The target is 4-aminobutyrate aminotransferase from *Legionella cherrii*, and the sequence below may be only one domain of it. The binder is a nanobody of 121 residues. Residues in both chains are numbered sequentially along the sequences shown, so the nanobody numbers follow no antibody scheme.

Target sequence: MKHVSTLSKVLHTKLSGFKEKYEIVGDFRGLGVMQAIELVEDKTTKEPNKAAADRLTRFCLEHGLVVLSCGGYGNVIRLLMPLSTDVNDLEIGLSIIEKGLKTL

Starting nanobody: QVQLQESGGGLVQAGGSLRLSCAASGTILSIDIMGWYRQAPGKEREFVAAIFPGGNPLYADSVKGRFTISRDNAKNTVYLQMNSLKPEDTAVYYCAVIRPLGSLTRLYYYWGQGTQVTVSS

Here is the predicted structure of the unmutated complex.
């Protein structure tokens, strides 16, 4: 599916960029449209940051974006995204996530 | 088309507890978020708590540790257990169903009629 592959590439590019740019983003992982970011207290220790995940989830909801927290420590964030998602809408959603990351 | 009916509001002394219930009827989707908002006189409606698909809860800072949201998917009912109530919690509490519309950034809200919670000092 070319559209799903396009969404996957946009996600990978943007989420890897968040890992590079934001100290609170310790990793990203997943496949296809199920990619996610891991929020940490510190990039070196990778100590989970559930509080940051909860705040980011709240920020996103207030801006019209649903993200899901997961992982054993509740510090992994992914999008609830249909496969038919328009690429422009995905980019808007990722910009909301980035704005939320800046407030942490 | 979703209809929401709140119950469980009332008058309670500071430090007391109340349990709100909200029965949802009509078409409820597995992706719907269920939650509670409140509006005090002269103030904007504000977020209180939500429970996401899969059961993960989210709380406003002002209620965290005192309020607990839960959901019974079989009954399409969401609950708000409110402990250690303060006069500042006095408001009309609204049940909400929040539905993604197939776009990442468009949400539709269904609202109940509200139930009054009054906390006296």
């Amino acid at each position: 599916m070319k559209h799903v592959s396009t969404l996957s590439k946009v996600l990978h590019t943007k989420l890897s960029g968040f890992k590079e740019k934001y100290e609170i983003v310790g990793d990203f992982r997943g496949l296809g449209v199920m990619q996610a970011i891991e929020l940490v207290e510190d990039k070196t220790t990778k100590e989970p940051n559930k509080a940051a995940a909860d705040r980011l989830t709240r920020f996103c909801l207030e801006h019209g974006l649903v993200v899901l927290s997961c992982g054993g420590y509740g510090n992994v964030i992914r999008l609830l995204m249909p496969l038919s998602t328009d690429v422009n809408d995905l980019e808007i959603g990722l910009s909301i996530i980035e704005k939320g990351l800046k407030t942490l | 088309q979703v209809q929401l009916q709140e119950s469980g509001g009332g008058l309670v002394q500071a430090g007391g507890s109340l349990r709100l219930s909200c029965a949802a009827s009509g078409t409820i989707l597995s992706i719907d978020i269920m939650g509670w908002y409140r509006q005090a006189p002269g103030k904007e409606r504000e977020f209180v708590a939500a429970i996401f698909p899969g059961g993960n809860p989210l709380y406003a800072d002002s209620v965290k540790g005192r309020f607990t949201i839960s959901r019974d998917n079989a009954k399409n009912t969401v609950y708000l257990q409110m402990n250690s109530l303060k006069p500042e919690d006095t408001a009309v509490y609204y049940c909400a169903v929040i539905r993604p519309l197939g776009s990442l950034t468009r949400l539709y809200y269904y609202w109940g009629q509200g139930t009054q919670v009054t906390v006296s000092s």

Nothing here has been tested at the bench: the structures, like the effects on binding, are a model's predictions.

In the modelled starting complex, all three CDRs of the nanobody reach the target. From CDR1, I31 packs against the target's L80 and I33 against its V66. CDR2 lies over a helix: the binder's L58 rests on the target's D54, T57 and R58, its F52 touches T57 and V66, and its N56 hydrogen-bonds to S69. Framework residue F47 adds a contact with the target's R58. CDR3 covers a mostly nonpolar area, where the binder's L104 packs among L65, M81, T85 and L90 and its L107 sits on G64, while S103 hydrogen-bonds to D89. The variants below change one or two binder residues at a time, always on the best design so far.

### Variant 1: Y59→F + L104→S

This variant pairs a CDR2 swap, Y59→F, with a CDR3 swap, L104→S. In the starting design Y59 only grazes the target's R58, whereas L104 is buried against L65, M81, T85 and L90. Together the swaps are predicted to weaken binding, so the starting design stays in place. F59 still grazes R58. S104 loses the leucine's packing and keeps only a backbone-to-backbone hydrogen bond with V66, even though the binder's F52, D61 and S103 pick up contacts with L61, R58 and D89. A likely factor is polarity, since serine brings a hydroxyl to a largely greasy patch, but the variant does not separate the two swaps.

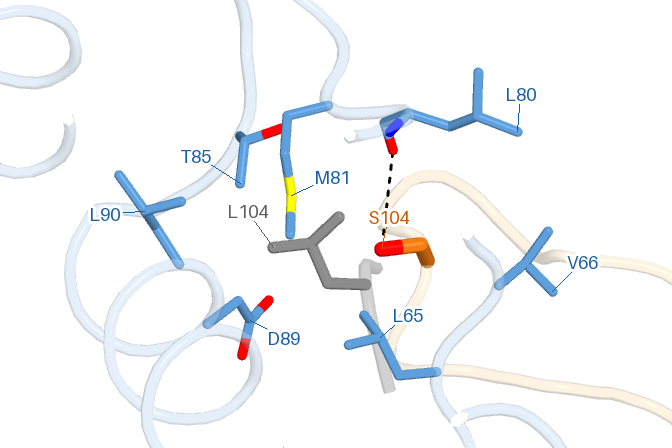
Close-up of L104→S, with the old side chain in gray, the new one in orange and the target's L65, V66, L80, M81, T85, D89 and L90 in blue. Dashes in these pictures mark polar contacts in a single prediction; a bond that most other predictions lack is treated as absent in the text.

### Variant 2: F52→D + Y59→F

Here F52→D joins Y59→F, both in CDR2. F52 packs on the target's T57 and V66, and Y59 again lies lightly against R58. Versus the best design so far, this variant is probably much the weaker binder, and it is not carried forward. The model finds no placement it trusts, so there are no new contacts to read. Aspartate would set a negative charge where an aromatic ring had met V66, which plausibly hurts, though Y59→F may share the blame.

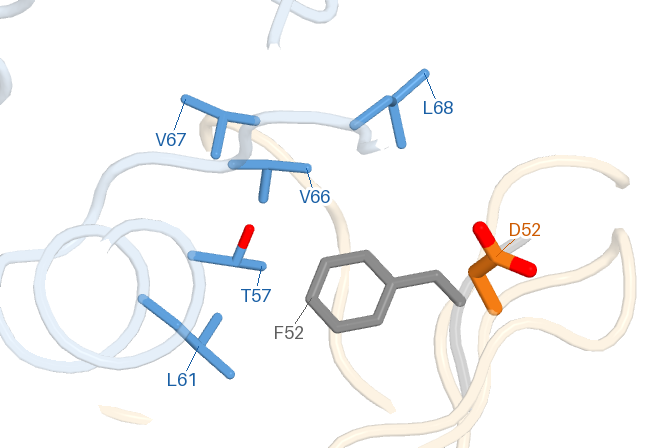
Close-up of F52→D, the variant laid onto the earlier design's pose, with the target's T57, L61, V66, V67 and L68.

### Variant 3: L104→K

This swap returns to position 104 in CDR3, where the leucine packs on the target's L65, M81, T85 and L90. The L104→K variant is thought to leave this binder less able to bind the target, and the starting design remains the best so far. K104 gives up the whole set of leucine contacts and comes only loosely near D89, while F52 gains a contact with L68. The probable reason is charge: a lysine is poorly suited to nonpolar surroundings, and a loose approach to one acidic residue does not seem to repay the loss.

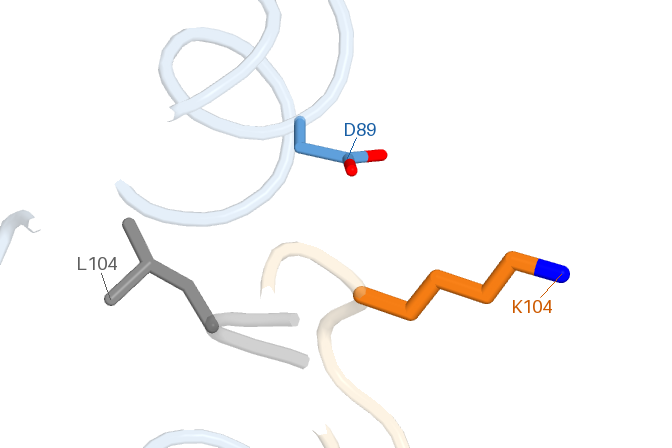
Close-up of L104→K, the old binder laid onto the new pose, with the target's D89.

### Variant 4: F52→M + L104→G

Two contact residues change at once, F52→M in CDR2 and L104→G in CDR3. F52 packs on the target's T57 and V66, and L104 on L65, M81, T85 and L90. The pair is predicted to improve binding, and the variant becomes the best design so far. M52 keeps T57 but not V66, and G104, with no side chain to pack, forms a backbone-to-backbone hydrogen bond with V66. Elsewhere P53 now packs on L68 and N56 hydrogen-bonds to K50 and D54, while S103 loses its hydrogen bond to D89. The added CDR2 contacts may outweigh the lost packing, but neither swap is tested alone, so the credit cannot be divided.

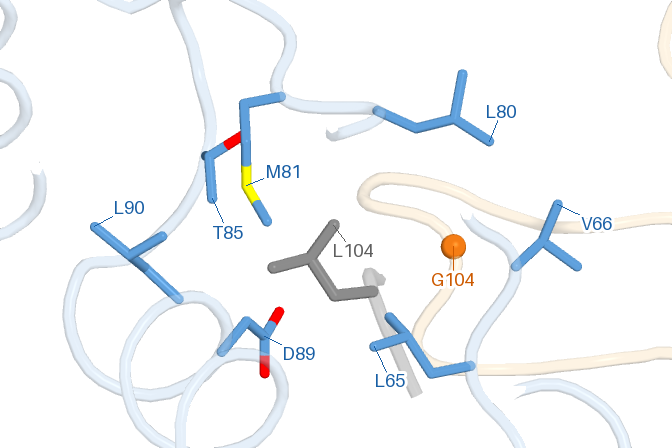
Close-up of L104→G, with the target's L65, V66, L80, M81, T85, D89 and L90.

### Variant 5: T105→I

The next swap is T105→I, beside the new glycine in CDR3. T105 makes only light contact with the target's G64, L65, D89 and G93. Versus the best design so far, the T105→I variant is probably far the weaker binder, and it is set aside. The model settles on no reliable pose, so the contacts cannot say why.

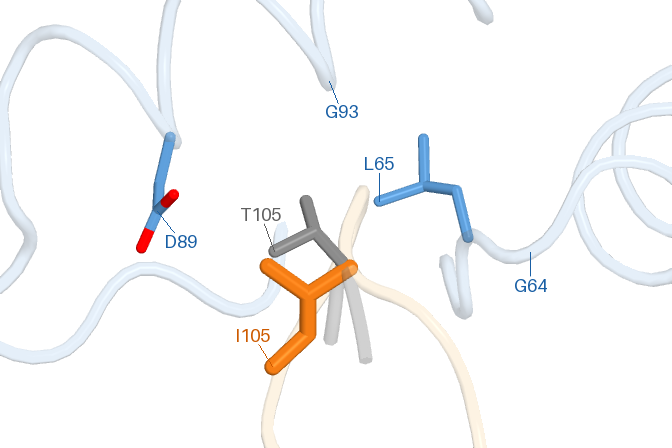
Close-up of T105→I, the variant laid onto the earlier design's pose, with the target's G64, L65, D89 and G93.

### Variant 6: T105→S

The same threonine, with its light contacts to G64, L65, D89 and G93, now becomes serine. The T105→S variant is thought to leave this binder far less able to bind the target, so the best design so far is unchanged. S105 touches almost the same residues, just as lightly, with I92 in place of G93. In CDR2, N56 loses its hydrogen bonds to K50 and D54. Serine lacks threonine's methyl group, and the smaller nonpolar surface may matter, but these changes look too modest to account for so large a drop.

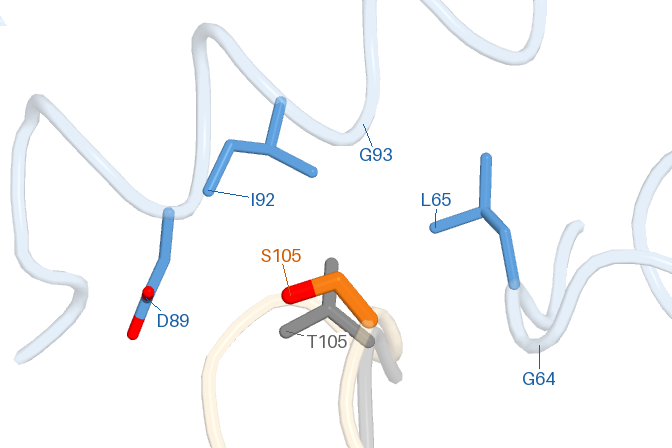
Close-up of T105→S, with the target's G64, L65, D89, I92 and G93.

### Variant 7: Y108→T

This swap, also in CDR3, replaces a tyrosine that has no steady contact with the target. Y108→T is predicted to improve binding, and the variant becomes the best design so far. T108 has no steady contact either, so the interface does not explain the gain. An indirect effect, through the loop itself, is possible.

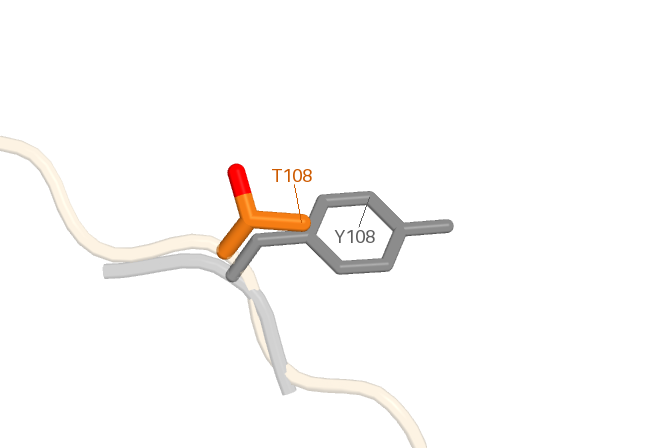
Close-up of Y108→T, where no target residue is close enough to be drawn.

### Variant 8: N56→W + S103→Y

Two small polar residues give way to large aromatic ones. N56, in CDR2, hydrogen-bonds to the target's K50 and D54, and S103, in CDR3, brushes many residues without packing firmly on any. Versus the best design so far, this variant is probably much the weaker binder, and it goes no further. The new side chains do make contacts: W56 packs on S69 and hydrogen-bonds to its backbone, and Y103 packs on L65, L80, M81, T85, L90 and G93. In exchange, P100 loses L80, L107 loses V66, and G104 loses its backbone hydrogen bond with V66. The added bulk may push CDR3 out of a better fit, though which swap does the harm is unresolved.

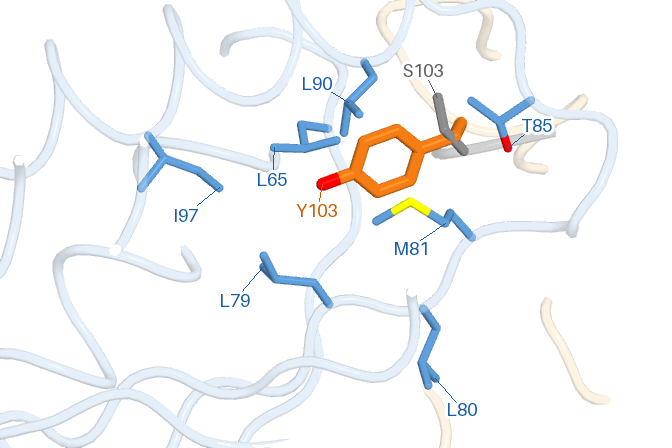
Close-up of S103→Y, with the target's L65, L79, L80, M81, T85, L90 and I97.

### Variant 9: P53→A + Y59→L

Both swaps are in CDR2. P53 packs on the target's L68, and Y59 hydrogen-bonds to R58 through its own backbone. The P53→A + Y59→L variant is thought to leave this binder far less able to bind the target, and the best design so far holds. A53 has no steady contact, and L59 only skims R58, without the hydrogen bond. Alanine is probably too small to replace the proline's contact with L68, but the two losses arrive together and cannot be weighed separately.

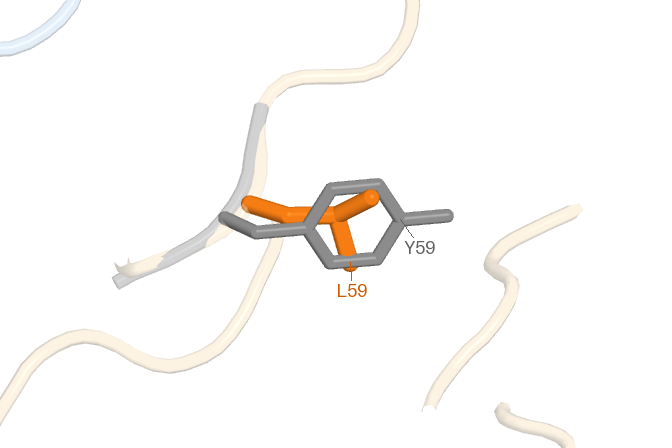
Close-up of Y59→L, where no target residue is close enough to be drawn.

### Variant 10: G104→Y

Position 104 changes again, this time from glycine, whose backbone hydrogen-bonds with that of the target's V66. G104→Y is predicted to weaken binding, so the glycine stays. Y104 packs on L65, M81 and L90, and I33 gains L61, yet the backbone hydrogen bond with V66 disappears and P100 leaves L80. The likely cause is size: the large ring finds greasy partners but seems to disturb the close approach of the loop.

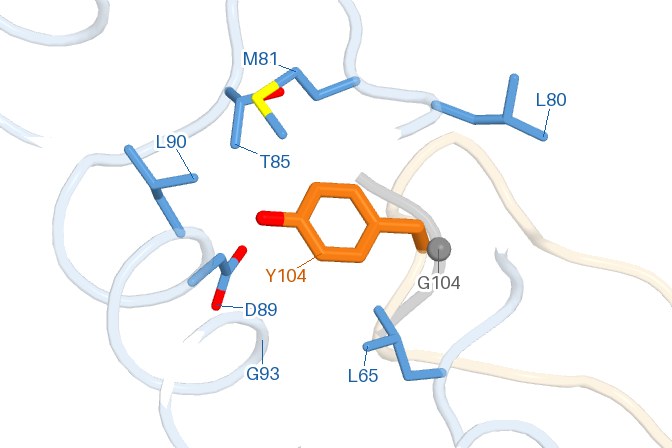
Close-up of G104→Y, with the target's L65, L80, M81, T85, D89, L90 and G93.

### Variant 11: L107→H

L107, near the end of CDR3, packs on the target's G64 and V66. Versus the best design so far, the L107→H variant is probably far the weaker binder, and it is dropped. H107 keeps G64 but loses V66, and in CDR2 the binder's L58 loses its contact with the target's R58. Histidine is more polar than leucine, which probably makes it a poorer neighbour for V66.

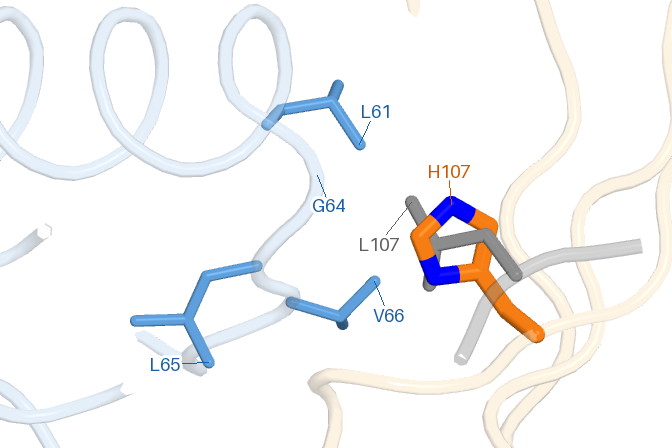
Close-up of L107→H, with the target's L61, G64, L65 and V66.

### Variant 12: L58→R + R106→G

This variant adds a positive charge in CDR2 and removes one from CDR3. The binder's L58 packs on the target's D54, T57 and R58, and its R106 lies lightly against D89. The L58→R + R106→G variant is thought to leave this binder far less able to bind the target, and the best design so far is kept. No dependable pose emerges. An arginine at binder position 58 would probably be repelled by the target's own R58, but the loss of R106 could matter as well.

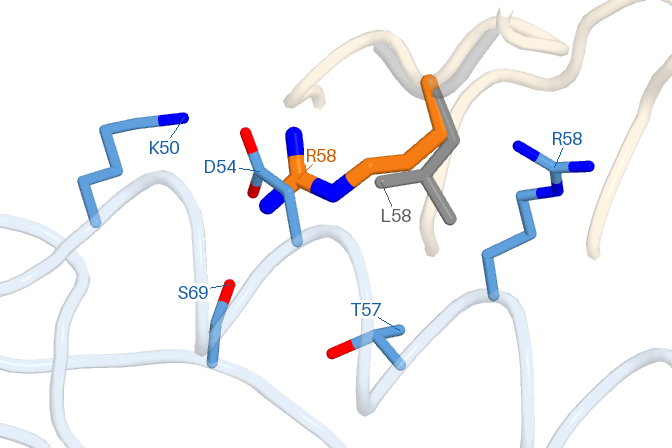
Close-up of L58→R, the variant laid onto the earlier design's pose, with the target's K50, D54, T57, R58 and S69.

### Variant 13: T105→I

The swap from variant 5 returns, now in a design that carries T108 instead of Y108. T105 still makes only light contact, with the target's G64, L65, D89, I92 and G93. T105→I is predicted to improve binding this time, and the variant becomes the best design so far. I105 packs on L65, M81, D89 and I92, and G104 adds a backbone hydrogen bond with L80. Isoleucine's larger nonpolar surface probably suits this patch. The two backgrounds differ only at position 108, so the effect of I105 appears to depend on that residue, for reasons the contacts do not show.

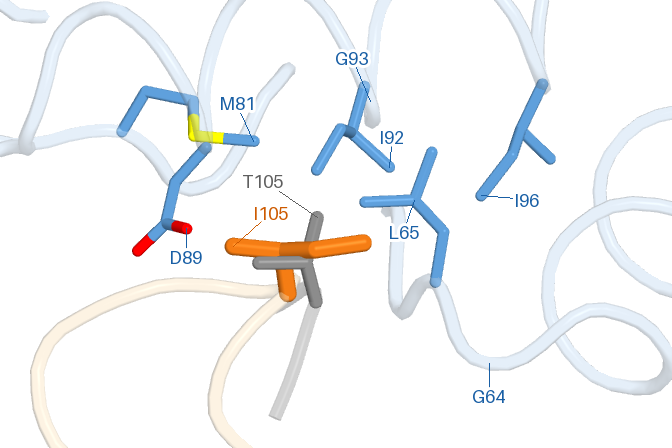
Close-up of T105→I, with the target's G64, L65, M81, D89, I92, G93 and I96.

### Variant 14: L58→F + L107→E

Two leucines at the interface change together. The binder's L58 packs on the target's D54, T57 and R58, and L107 on G64 and V66. Versus the best design so far, this variant is probably much the weaker binder, and it is not adopted. The model again offers no pose to rely on. Glutamate would put a negative charge beside V66, a likely penalty, but L58→F may contribute too.

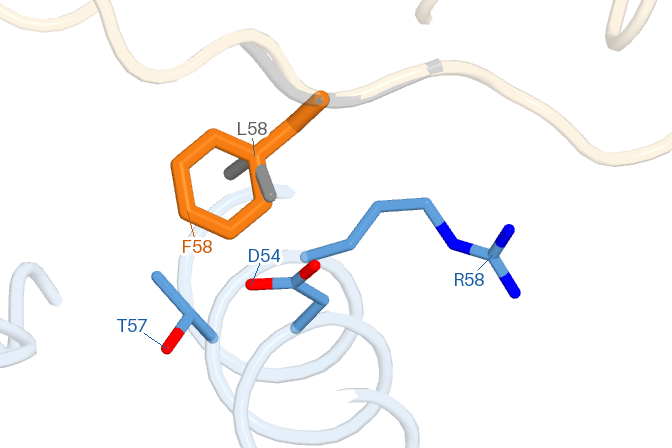
Close-up of L58→F, the variant laid onto the earlier design's pose, with the target's D54, T57 and R58.

### Variant 15: R106→K

R106, in CDR3, now forms a salt bridge with the target's D89. The R106→K variant is thought to leave this binder just as able to bind the target, so there is no reason to replace the best design so far. K106 forms the same salt bridge, which suggests that the positive charge matters more here than the shape of the side chain.

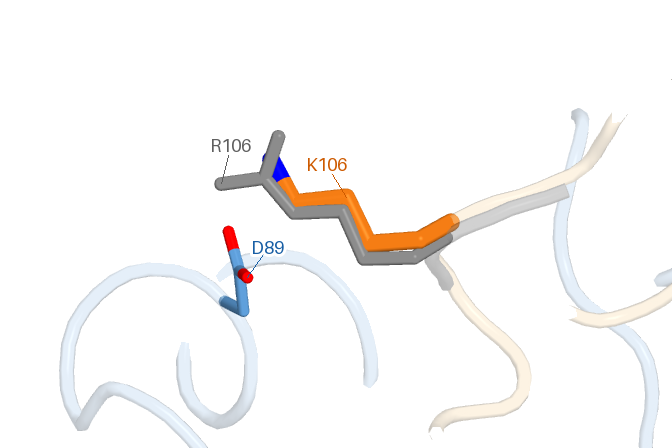
Close-up of R106→K, with the target's D89.

### Variant 16: N56→P + L58→N

Two CDR2 contacts are altered. N56 hydrogen-bonds to the target's K50 and D54, and the binder's L58 packs on D54, T57 and R58. Together the swaps are predicted to weaken binding severely, and the variant is discarded. No credible pose is found. Asparagine would put a polar group where leucine had packed, which may be part of the problem, but the effect of proline is not isolated.

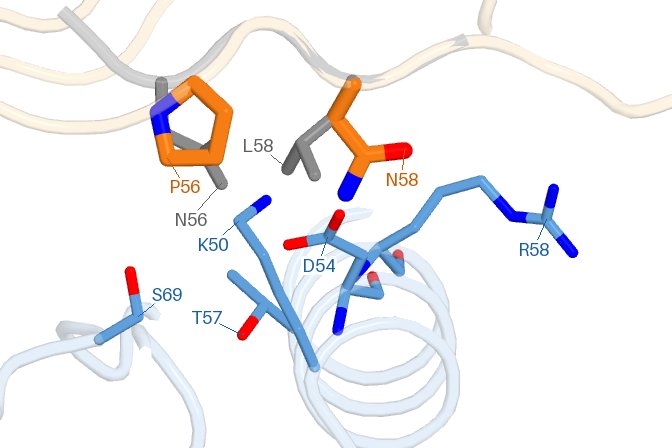
Close-up of N56→P + L58→N, the variant laid onto the earlier design's pose, with the target's K50, D54, T57, R58 and S69.

### Variant 17: N56→L

Now N56, with its hydrogen bonds to K50 and D54, changes alone. Versus the best design so far, the N56→L variant is probably an equally good binder, and the asparagine is retained. L56 lies loosely near K50, D54 and S69 without hydrogen bonds, and the neighbouring L58 loses its contact with D54. The hydrogen bonds of N56 therefore seem to add little overall, perhaps because polar groups must give up water to form them.

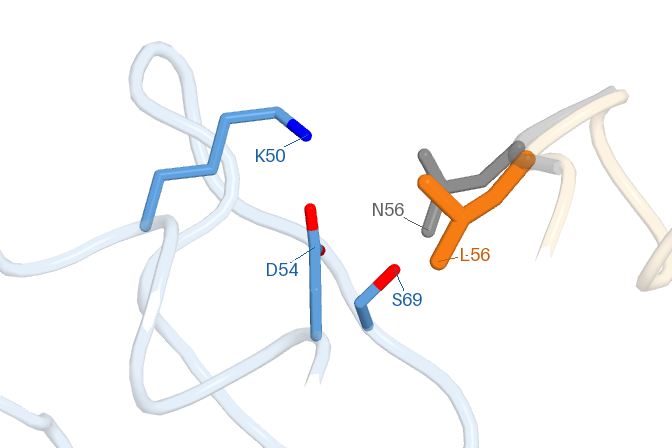
Close-up of N56→L, with the target's K50, D54 and S69.

### Variant 18: G104→M

G104, whose backbone now hydrogen-bonds with both V66 and L80, is replaced by a flexible nonpolar residue. The G104→M variant is thought to leave this binder less able to bind the target, so glycine stays once more. M104 packs on L65 and L80 and keeps the backbone hydrogen bond with V66, but the one with L80 is gone. I33 also gains L61. As nonpolar contacts increase, the side chain's bulk is the more likely problem.

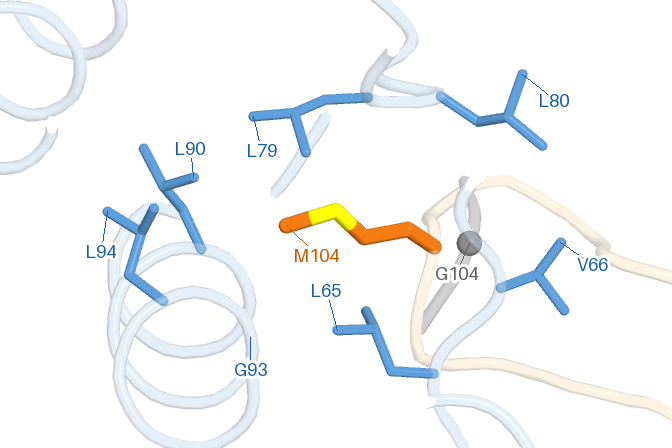
Close-up of G104→M, with the target's L65, V66, L79, L80, L90, G93 and L94.

### Variant 19: L58→H

This swap tests the binder's L58 alone, where it packs on the target's D54, T57 and R58. L58→H is predicted to weaken binding severely, and the best design so far stands. H58 packs on the same three residues and its side chain hydrogen-bonds to the backbone of D54. S103 gains P82, while I31 loses L80 and N56 loses K50. Histidine's greater polarity may be a poor exchange for leucine here, though the contacts alone do not explain the size of the drop.

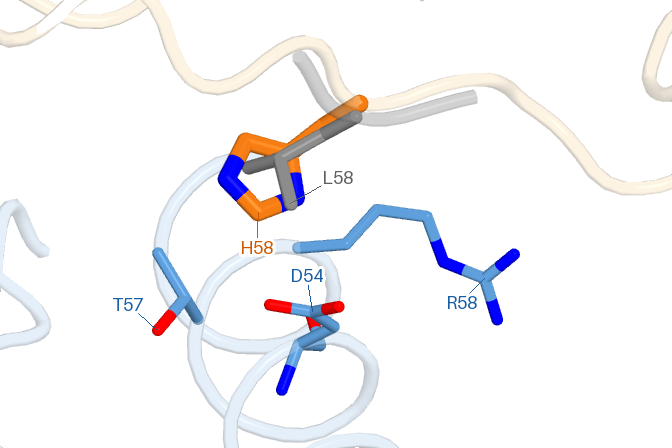
Close-up of L58→H, with the target's D54, T57 and R58.

### The final design and what this target wants

The best design overall is the one reached with variant 13. It carries F52→M, L104→G, T105→I and Y108→T, and it is predicted to bind far better than the starting nanobody.

Final nanobody: QVQLQESGGGLVQAGGSLRLSCAASGTILSIDIMGWYRQAPGKEREFVAAIMPGGNPLYADSVKGRFTISRDNAKNTVYLQMNSLKPEDTAVYYCAVIRPLGSGIRLTYYWGQGTQVTVSS

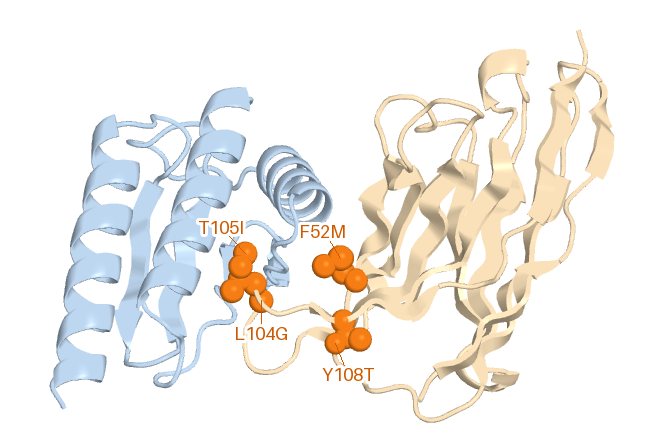
The whole final complex, with the target in pale blue, the binder in pale orange and the side chains that differ from the start shown as orange spheres.

The predictions favor a binder that lays a nonpolar CDR2 side chain on the target's helix around D54, T57 and R58. Leucine at binder position 58 does this best among the residues tried. Histidine alone costs a great deal, and arginine, phenylalanine and asparagine each appear only in pairs that fare badly. Nearby, P53 on L68 and the backbone hydrogen bond from Y59 to R58 look worth keeping, though they were lost together. Position 52 accepts methionine in a successful pair, while aspartate belongs to a failing one. Position 56 is more forgiving, with asparagine and leucine about equal.

In CDR3, the predictions favor a close-fitting loop with nonpolar side chains at chosen points. Position 104 does best as glycine, whose backbone meets V66 and L80: tyrosine and methionine are worse there despite their packing, and serine and lysine did not improve on the original leucine, although serine was tried only alongside Y59→F. Position 105 favors isoleucine against L65, M81 and I92, but only with threonine at 108; serine at 105 is much worse than threonine. Position 107 wants leucine against G64 and V66, not histidine, and probably not glutamate. Position 106 wants a positive charge facing D89, from either arginine or lysine.

The main things to avoid are polar or charged replacements for the leucines at 58 and 107, and extra bulk at 104. New contacts are not a sufficient guide, since several variants gain them and are still predicted to bind less well.